Biochemist: The target is a DUF3791 domain-containing protein from Bacteroidales: MTPIHDEAYHAILEAKYARIINEISQMHSVSLEDAMDIFYNSPLLPLLEEGVADLHCRSDKYLAEEIWREQGQGTGMK

The starting design is an antibody Fv: VH: QVQLQQPGAELVKPGASVKVSCKASGYISDLGTWYWVKQRPGQGLEWIGRIITVIGYTNYNQKFKGKATLTVDKSSSTAYMQLSSLTSEDSAVYYCAISYNDDDGDSEYWGQGTSVTVSS VL: DIVMTQSQKFMSTSVGDRVSVTCKASQNVRRFVAWYQQKPGQSPKALIYSASSRASGVPDRFTGSGSGTDFTLTISNVQSEDLAEYFCQQALGNPYTFGAGTKLELK

The two are predicted to dock like this:
Amino acid sequence: MTPIHDEAYHAILEAKYARIINEISQMHSVSLEDAMDIFYNSPLLPLLEEGVADLHCRSDKYLAEEIWREQGQGTGMK
Amino acid sequence: QVQLQQPGAELVKPGASVKVSCKASGYISDLGTWYWVKQRPGQGLEWIGRIITVIGYTNYNQKFKGKATLTVDKSSSTAYMQLSSLTSEDSAVYYCAISYNDDDGDSEYWGQGTSVTVSS
Amino acid sequence: DIVMTQSQKFMSTSVGDRVSVTCKASQNVRRFVAWYQQKPGQSPKALIYSASSRASGVPDRFTGSGSGTDFTLTISNVQSEDLAEYFCQQALGNPYTFGAGTKLELK
């Protein structure tokens, strides 16, 4: 699974990642540091970067909730 | 809200090419993704491929590699699908769709379809 | 290719009923299944993404469920405008394959 290599794409995604991290923090009342750890350790992140299931098109709130759900599937945060 | 406009019909000769347009009537986010679907009479839906608006990055169904070429013109909010080396097997209705999110949530809009008929 | 199987080609119902359309994937597609509605002479309309998330503007009587290989679209309080053909689609692996469809008919 290989990320799409393009500067404009990555710049837009970086801004989106910041918004998703903020949504995790707000929706679930965790610190930004904890939200960042949850986001960057998520198994969904590689899929998002490659546009699997058009995940890159989904709302920040949807992705925040899916990332939260995945980390709660009996696996701890790294 | 976005509406996608496609030509209603295209009549083409075997061996020729056709370029089907799909014009969006509203704002499309840079991460919006266009895709195309083939539907033959009495048959289901076949996914042809997609193109990510901001960079023109494409993924094709292997079945349609060499048959279909997807492009997008960001300045006119128009996606294109070119079908080459047409045969009777290419006669079908072709839909464009765009997936993106807006203030109302995650959305997907479809054009009304273009009926491509390949005949001598 | 991942095969999406809708085992019932036709389903009969009445206005006000609750009906469930099923779809089975030939391999694990996680939650990456979408549902579409198509009426005669019209384009498909997206109903559900990611197994259970309603697309914008879709009434809450449409609910999606499932993960892995078994997926269900449930229509509660069926309305006459819901009489259409329903397709599932997996979006995990290229090509993003559709089921063959299930037509919902009046009894």

How does it sit?

Structural biologist: Every structure and outcome here comes from a prediction model, with no binding measured. Numbering runs sequentially along each chain. The heavy chain covers target Y9 and I12 and the stretch from D54 to S59. The light chain meets target L47, A53, L55 and Y62, and the acidic E66 and E70.

Biochemist: Round 1 changes heavy-chain G to N at position 32 and S to V at position 99. What happens?

Structural biologist: The pair is predicted to be helpful and is kept. Heavy-chain V99 packs against target C57, which serine only grazed, while position 32 still just brushes it. Better packing may outweigh a lost backbone hydrogen bond between heavy-chain N101 and target C57, though neither edit is isolated.

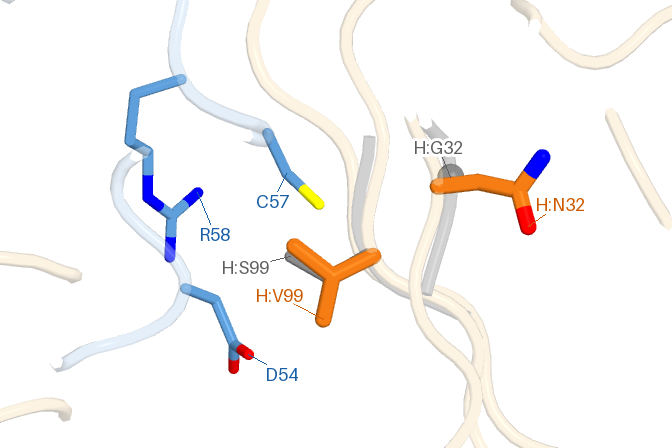
Heavy-chain S to V at position 99 and G to N at 32 near target D54, C57 and R58, with old side chains gray, new ones orange and target residues blue. In every panel, a dashed line is a polar contact in that particular model; a bond that most other predictions lack is treated as absent in the text.

Biochemist: What about heavy-chain Y to W at position 100, with light-chain Y to E at position 49?

Structural biologist: They are predicted to destabilize the complex greatly, so the best design so far stands. Heavy-chain Y100 only skimmed target C57, but light-chain Y49 lay against target R58 and Y62. Losing that ring may matter, although the variant cannot be placed reliably.

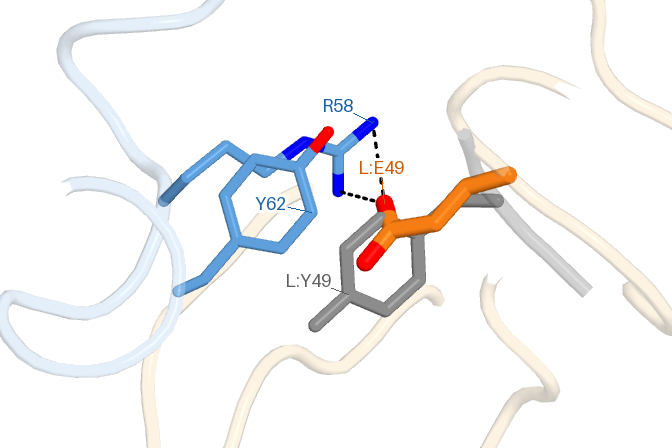
Light-chain Y to E at position 49, beside target R58 and Y62.

Biochemist: And heavy-chain Y to R at position 100, with D to T at position 103?

Structural biologist: The modelled interaction gets weaker, and both are dropped. Position 100 still grazes target C57, and 103 has no lasting contact. Heavy-chain I55 leaves target I4, but the contacts explain little.

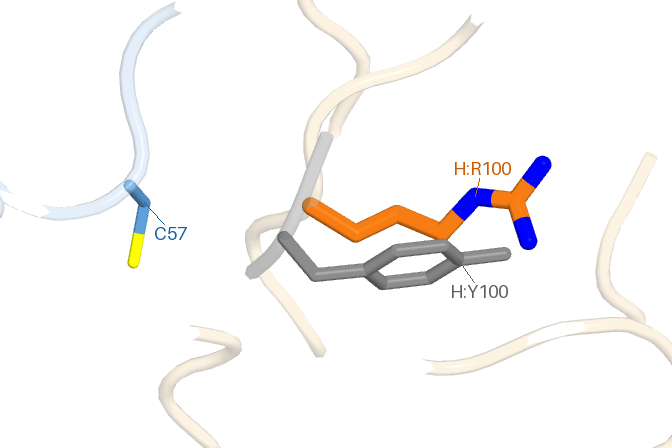
Heavy-chain Y to R at position 100, near target C57.

Biochemist: Round 4 pairs heavy-chain Y to N at position 100 with light-chain R to S at position 30.

Structural biologist: That is predicted to diminish binding, so neither stays. Both positions lose touch with the target. The light-chain salt bridge to target E70 passes from R30 to R31, so the cause is unclear.

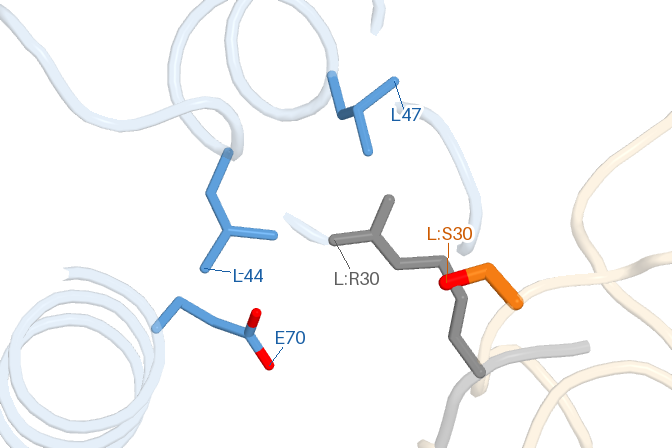
Light-chain R to S at position 30, with target L44, L47 and E70.

Biochemist: What of heavy-chain V to I at position 54 and I to V at position 55?

Structural biologist: The swap is predicted to be harmless, without a gain worth keeping. Position 54 shifts from target Y9 to I12, while 55 releases target I4 but holds D6 and Y9. Similar branched side chains seem to serve equally.

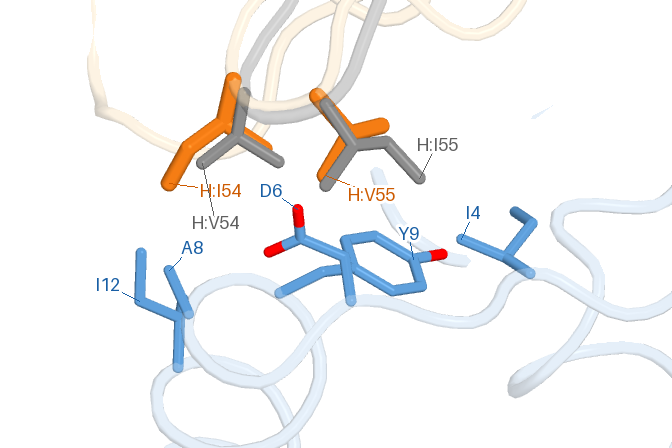
Heavy-chain V to I at position 54 and I to V at 55, near target I4, Y9 and I12.

Biochemist: Round 6 changes heavy-chain L to F at position 31 and N to D at position 32.

Structural biologist: This is expected to be a much weaker binder and is discarded. Heavy-chain L31 nestled among target Y9, I12 and H56. A rigid ring or the new charge might disturb that fit, but there is no dependable pose to check.

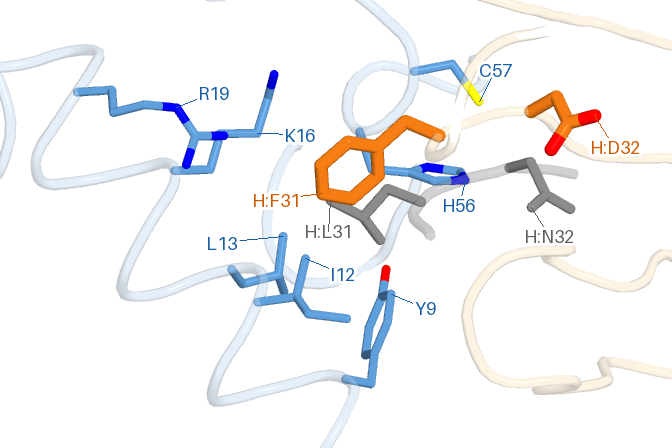
Heavy-chain L to F at position 31 and N to D at 32, near target Y9, I12 and H56.

Biochemist: How about heavy-chain N to W at position 32 and T to Y at position 33, plus light-chain F to W at position 32?

Structural biologist: Together they are predicted to be very harmful, and none stays. Heavy-chain T33 hydrogen-bonded to target H56, and light-chain F32 sat against target L47, A53 and L55. The larger residues may crowd the interface, though their placement is uncertain.

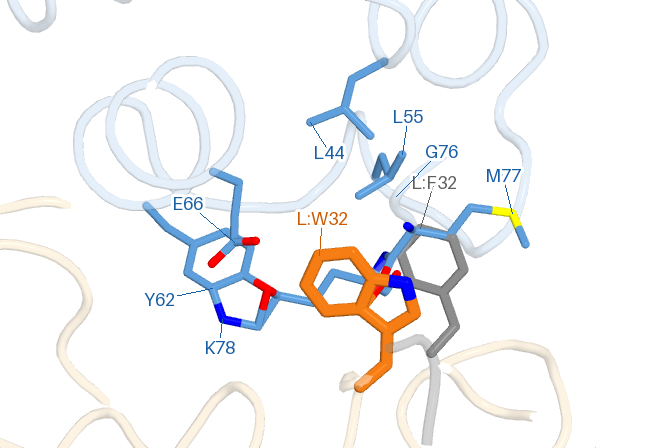
Light-chain F to W at position 32, with target L44, L55 and Y62.

Biochemist: Round 8 changes light-chain R to L at position 30 and R to F at position 31.

Structural biologist: These are predicted to boost binding greatly, and both join the best design so far. Salt bridges to target E70 and E66 go, but so does a positive charge close to target R69. Light-chain F31 packs against target L44 and E66, while L30 brushes target L47. This patch apparently prefers nonpolar cover despite its charges.

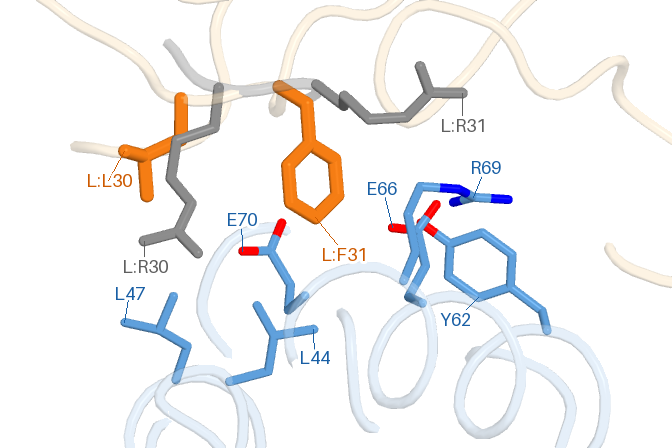
Light-chain R to L at position 30 and R to F at 31, near target L44, L47 and E66.

Biochemist: And heavy-chain T to Q at position 33, with D to S at position 106?

Structural biologist: The modelled interaction gets far weaker, so both are dropped. Glutamine hydrogen-bonds to target D54 and H56, but heavy-chain R50 loses its salt bridge to that aspartate. Serine also gives up the hydrogen bonds to target S59. Either loss could be responsible.

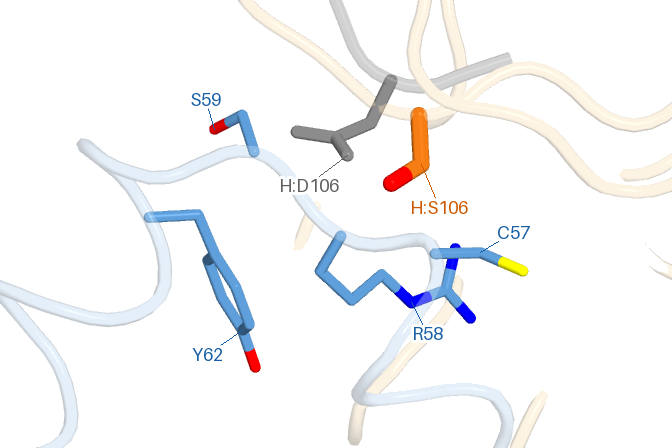
Heavy-chain D to S at position 106, beside target R58 and S59.

Biochemist: Round 10 brings heavy-chain N to Y at position 101 and D to M at position 106.

Structural biologist: They are predicted to destabilize the complex severely and are discarded. The old residues hydrogen-bonded to the target backbone at C57 and S59. Bulkier replacements probably cannot reproduce this, though no trustworthy pose emerges.

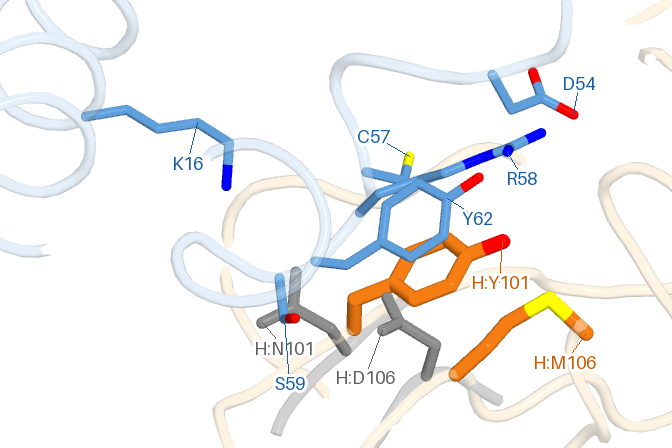
Heavy-chain N to Y at position 101 and D to M at 106, near target C57, R58 and S59.

Biochemist: What about heavy-chain V to F at position 99, with light-chain S to G at position 53?

Structural biologist: That pair is predicted to be harmful and is not kept. Phenylalanine reaches beyond target C57 to D54 and R58, while glycine loses a faint touch on target Y62. Heavy-chain D106 gains a salt bridge to target R58 but loses a hydrogen bond to S59, so the ring may displace its neighbors.

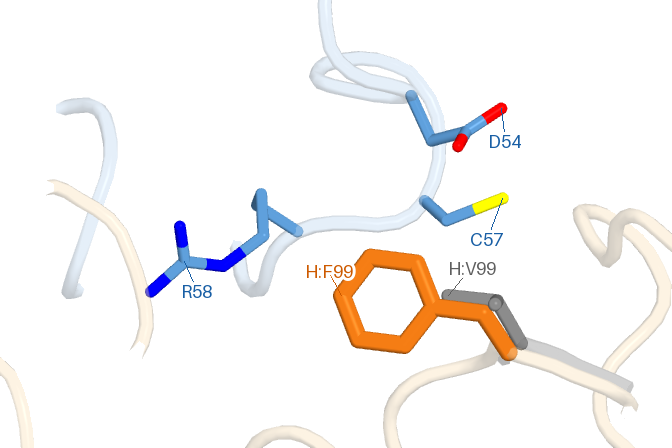
Heavy-chain V to F at position 99, with target D54, C57 and R58.

Biochemist: Round 12 changes heavy-chain R to W at position 50 and V to K at position 99.

Structural biologist: This is predicted to diminish binding sharply, so neither stays. Arginine bonded to the backbone of target E50 and G51 and paired with D54; tryptophan hardly makes contact. Lysine takes over the salt bridge, suggesting that charge pairing alone is insufficient.

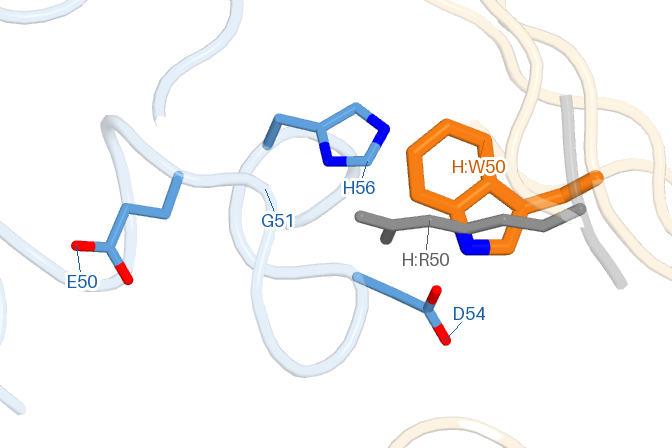
Heavy-chain R to W at position 50, near target E50, G51 and D54.

Biochemist: And light-chain S to L at position 50, with S to A at position 53?

Structural biologist: The modelled interaction is about unchanged, and the serines stay. Leucine trades a hydrogen bond to target Y62 for wider packing over L55 and R58, perhaps an even exchange. Position 53 still just skims target Y62.

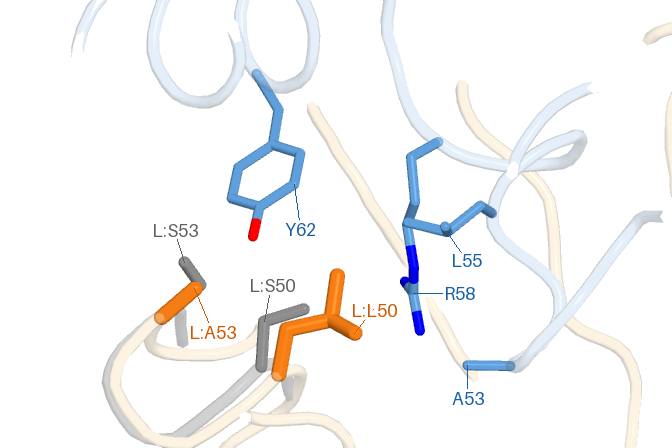
Light-chain S to L at position 50 and S to A at 53, near target L55, R58 and Y62.

Biochemist: Round 14 changes light-chain F to Y at position 31, Y to W at position 49 and S to W at position 50.

Structural biologist: The result is expected to be a far weaker binder and is dropped. Light-chain W50 packs broadly, but Y31 loses target L44 and W49 loses target Y62. The added bulk may push those neighbors out of place.

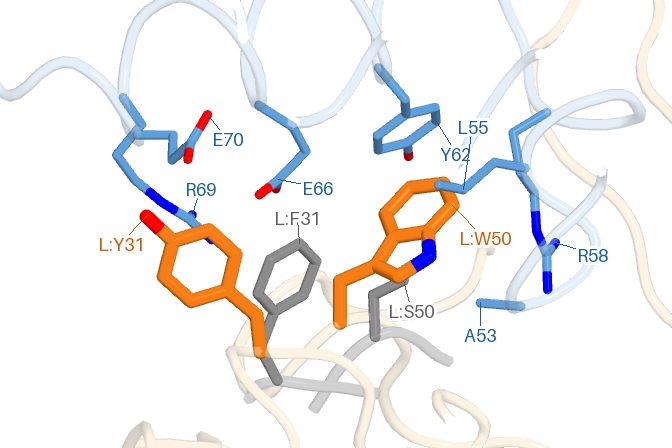
Light-chain F to Y at position 31 and S to W at 50, near target L55, Y62 and E66.

Biochemist: What of heavy-chain T to F at position 33, with light-chain F to N at position 32?

Structural biologist: They are predicted to be very harmful, and neither is kept. The pose is unresolved, but phenylalanine cannot supply threonine's hydrogen bond to target H56, and asparagine probably suits nonpolar target L47, A53 and L55 poorly.

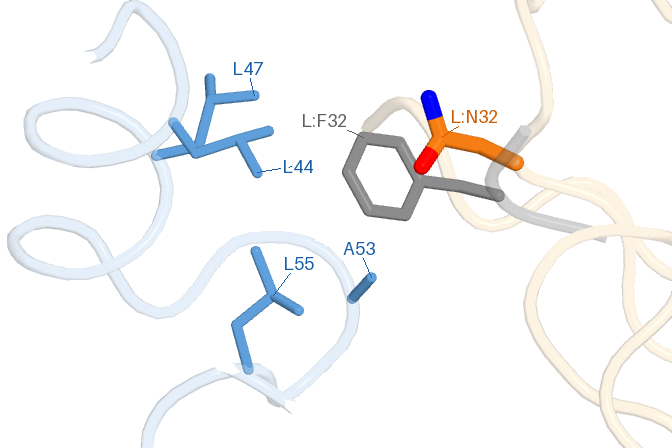
Light-chain F to N at position 32, laid onto the earlier design's pose beside target L47, A53 and L55.

Biochemist: Round 16 changes heavy-chain D to I at position 30, Y to K at position 57 and D to G at position 104.

Structural biologist: These are predicted to stabilize the complex, and all carry forward. Isoleucine packs against target I12, where aspartate had no stable contact. Lysine loses tyrosine's slight touch on target T2, and position 104 stays unengaged. Light-chain Y96 also moves its hydrogen bond from target A53 to D54. No single edit can take the credit.

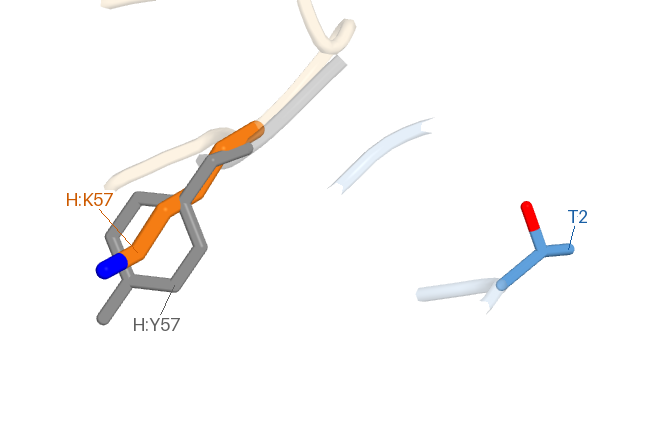
Heavy-chain Y to K at position 57, with target T2.

Biochemist: And heavy-chain N to S at position 101, with S to Y at position 107?

Structural biologist: The modelled interaction gets stronger, so both enter the best design so far. Heavy-chain S101 hydrogen-bonds along the backbone of target C57, R58 and S59, where asparagine bonded only to C57. Position 107 loses its faint contact with target R58. Serine's closer fit seems the likelier cause, though it is not isolated.

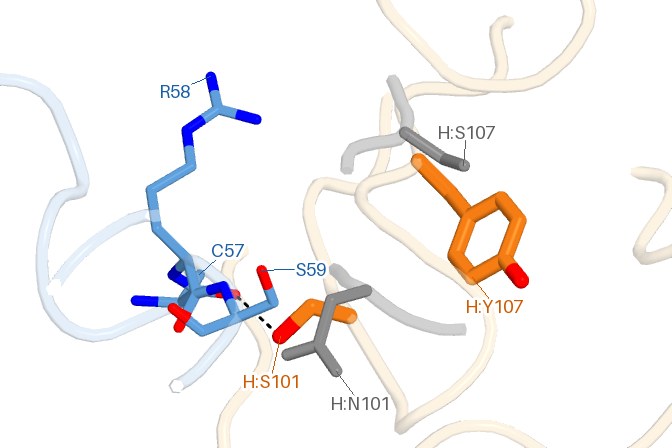
Heavy-chain N to S at position 101 and S to Y at 107, near target C57, R58 and S59.

Biochemist: Round 18 combines heavy-chain I to D at position 30 with light-chain S to G at position 53 and A to S at position 91.

Structural biologist: They are predicted to be harmless but no help, and are not kept. Aspartate releases target I12, glycine leaves target Y62, and serine still rests on target A53 without the backbone hydrogen bond. Those contacts may be dispensable, or offset by a new salt bridge from heavy-chain D106 to target R58.

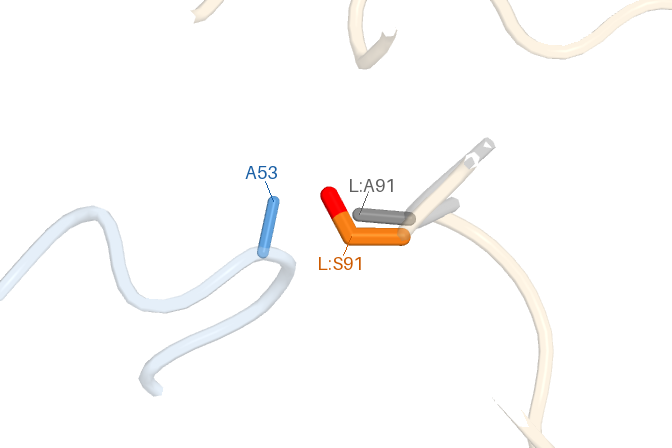
Light-chain A to S at position 91, beside target A53.

Biochemist: Which design is best overall?

Structural biologist: The one carrying rounds 1, 8, 16 and 17, which has a confidently modelled interface and is expected to be a much stronger binder than the start: VH: QVQLQQPGAELVKPGASVKVSCKASGYISILNTWYWVKQRPGQGLEWIGRIITVIGKTNYNQKFKGKATLTVDKSSSTAYMQLSSLTSEDSAVYYCAIVYSDDGGDYEYWGQGTSVTVSS VL: DIVMTQSQKFMSTSVGDRVSVTCKASQNVLFFVAWYQQKPGQSPKALIYSASSRASGVPDRFTGSGSGTDFTLTISNVQSEDLAEYFCQQALGNPYTFGAGTKLELK

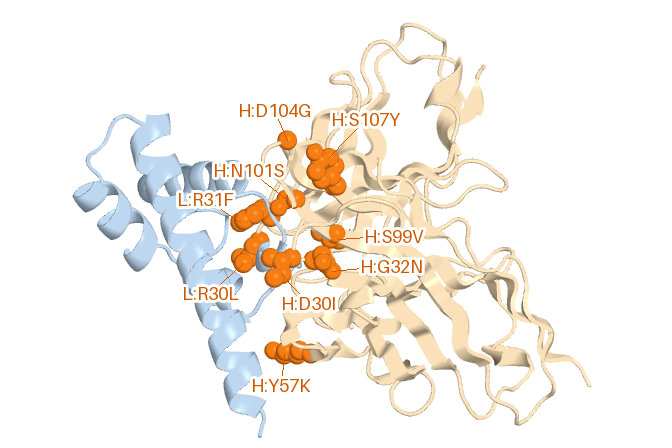
The final complex, with the target pale blue, the binder pale orange and side chains that differ from the start as orange spheres.

Biochemist: So what does this target want?

Structural biologist: The predictions favor a compact polar center: heavy-chain S101 and D106 along target C57 to S59, heavy-chain T33 at target H56, and heavy-chain R50 at target D54, with a modest valine at heavy-chain position 99. On either side they favor nonpolar packing, with heavy-chain L31 over target Y9 and I12, light-chain L30, F31 and F32 around target L44, L47 and L55, and light-chain Y49 against target R58 and Y62.

Because the edits came in groups, single positions remain inferences. Still, the predictions argue against paired arginines at light-chain positions 30 and 31, bulky residues at heavy-chain positions 33, 99 and 101, and extra contact bought at the cost of the central hydrogen bonds.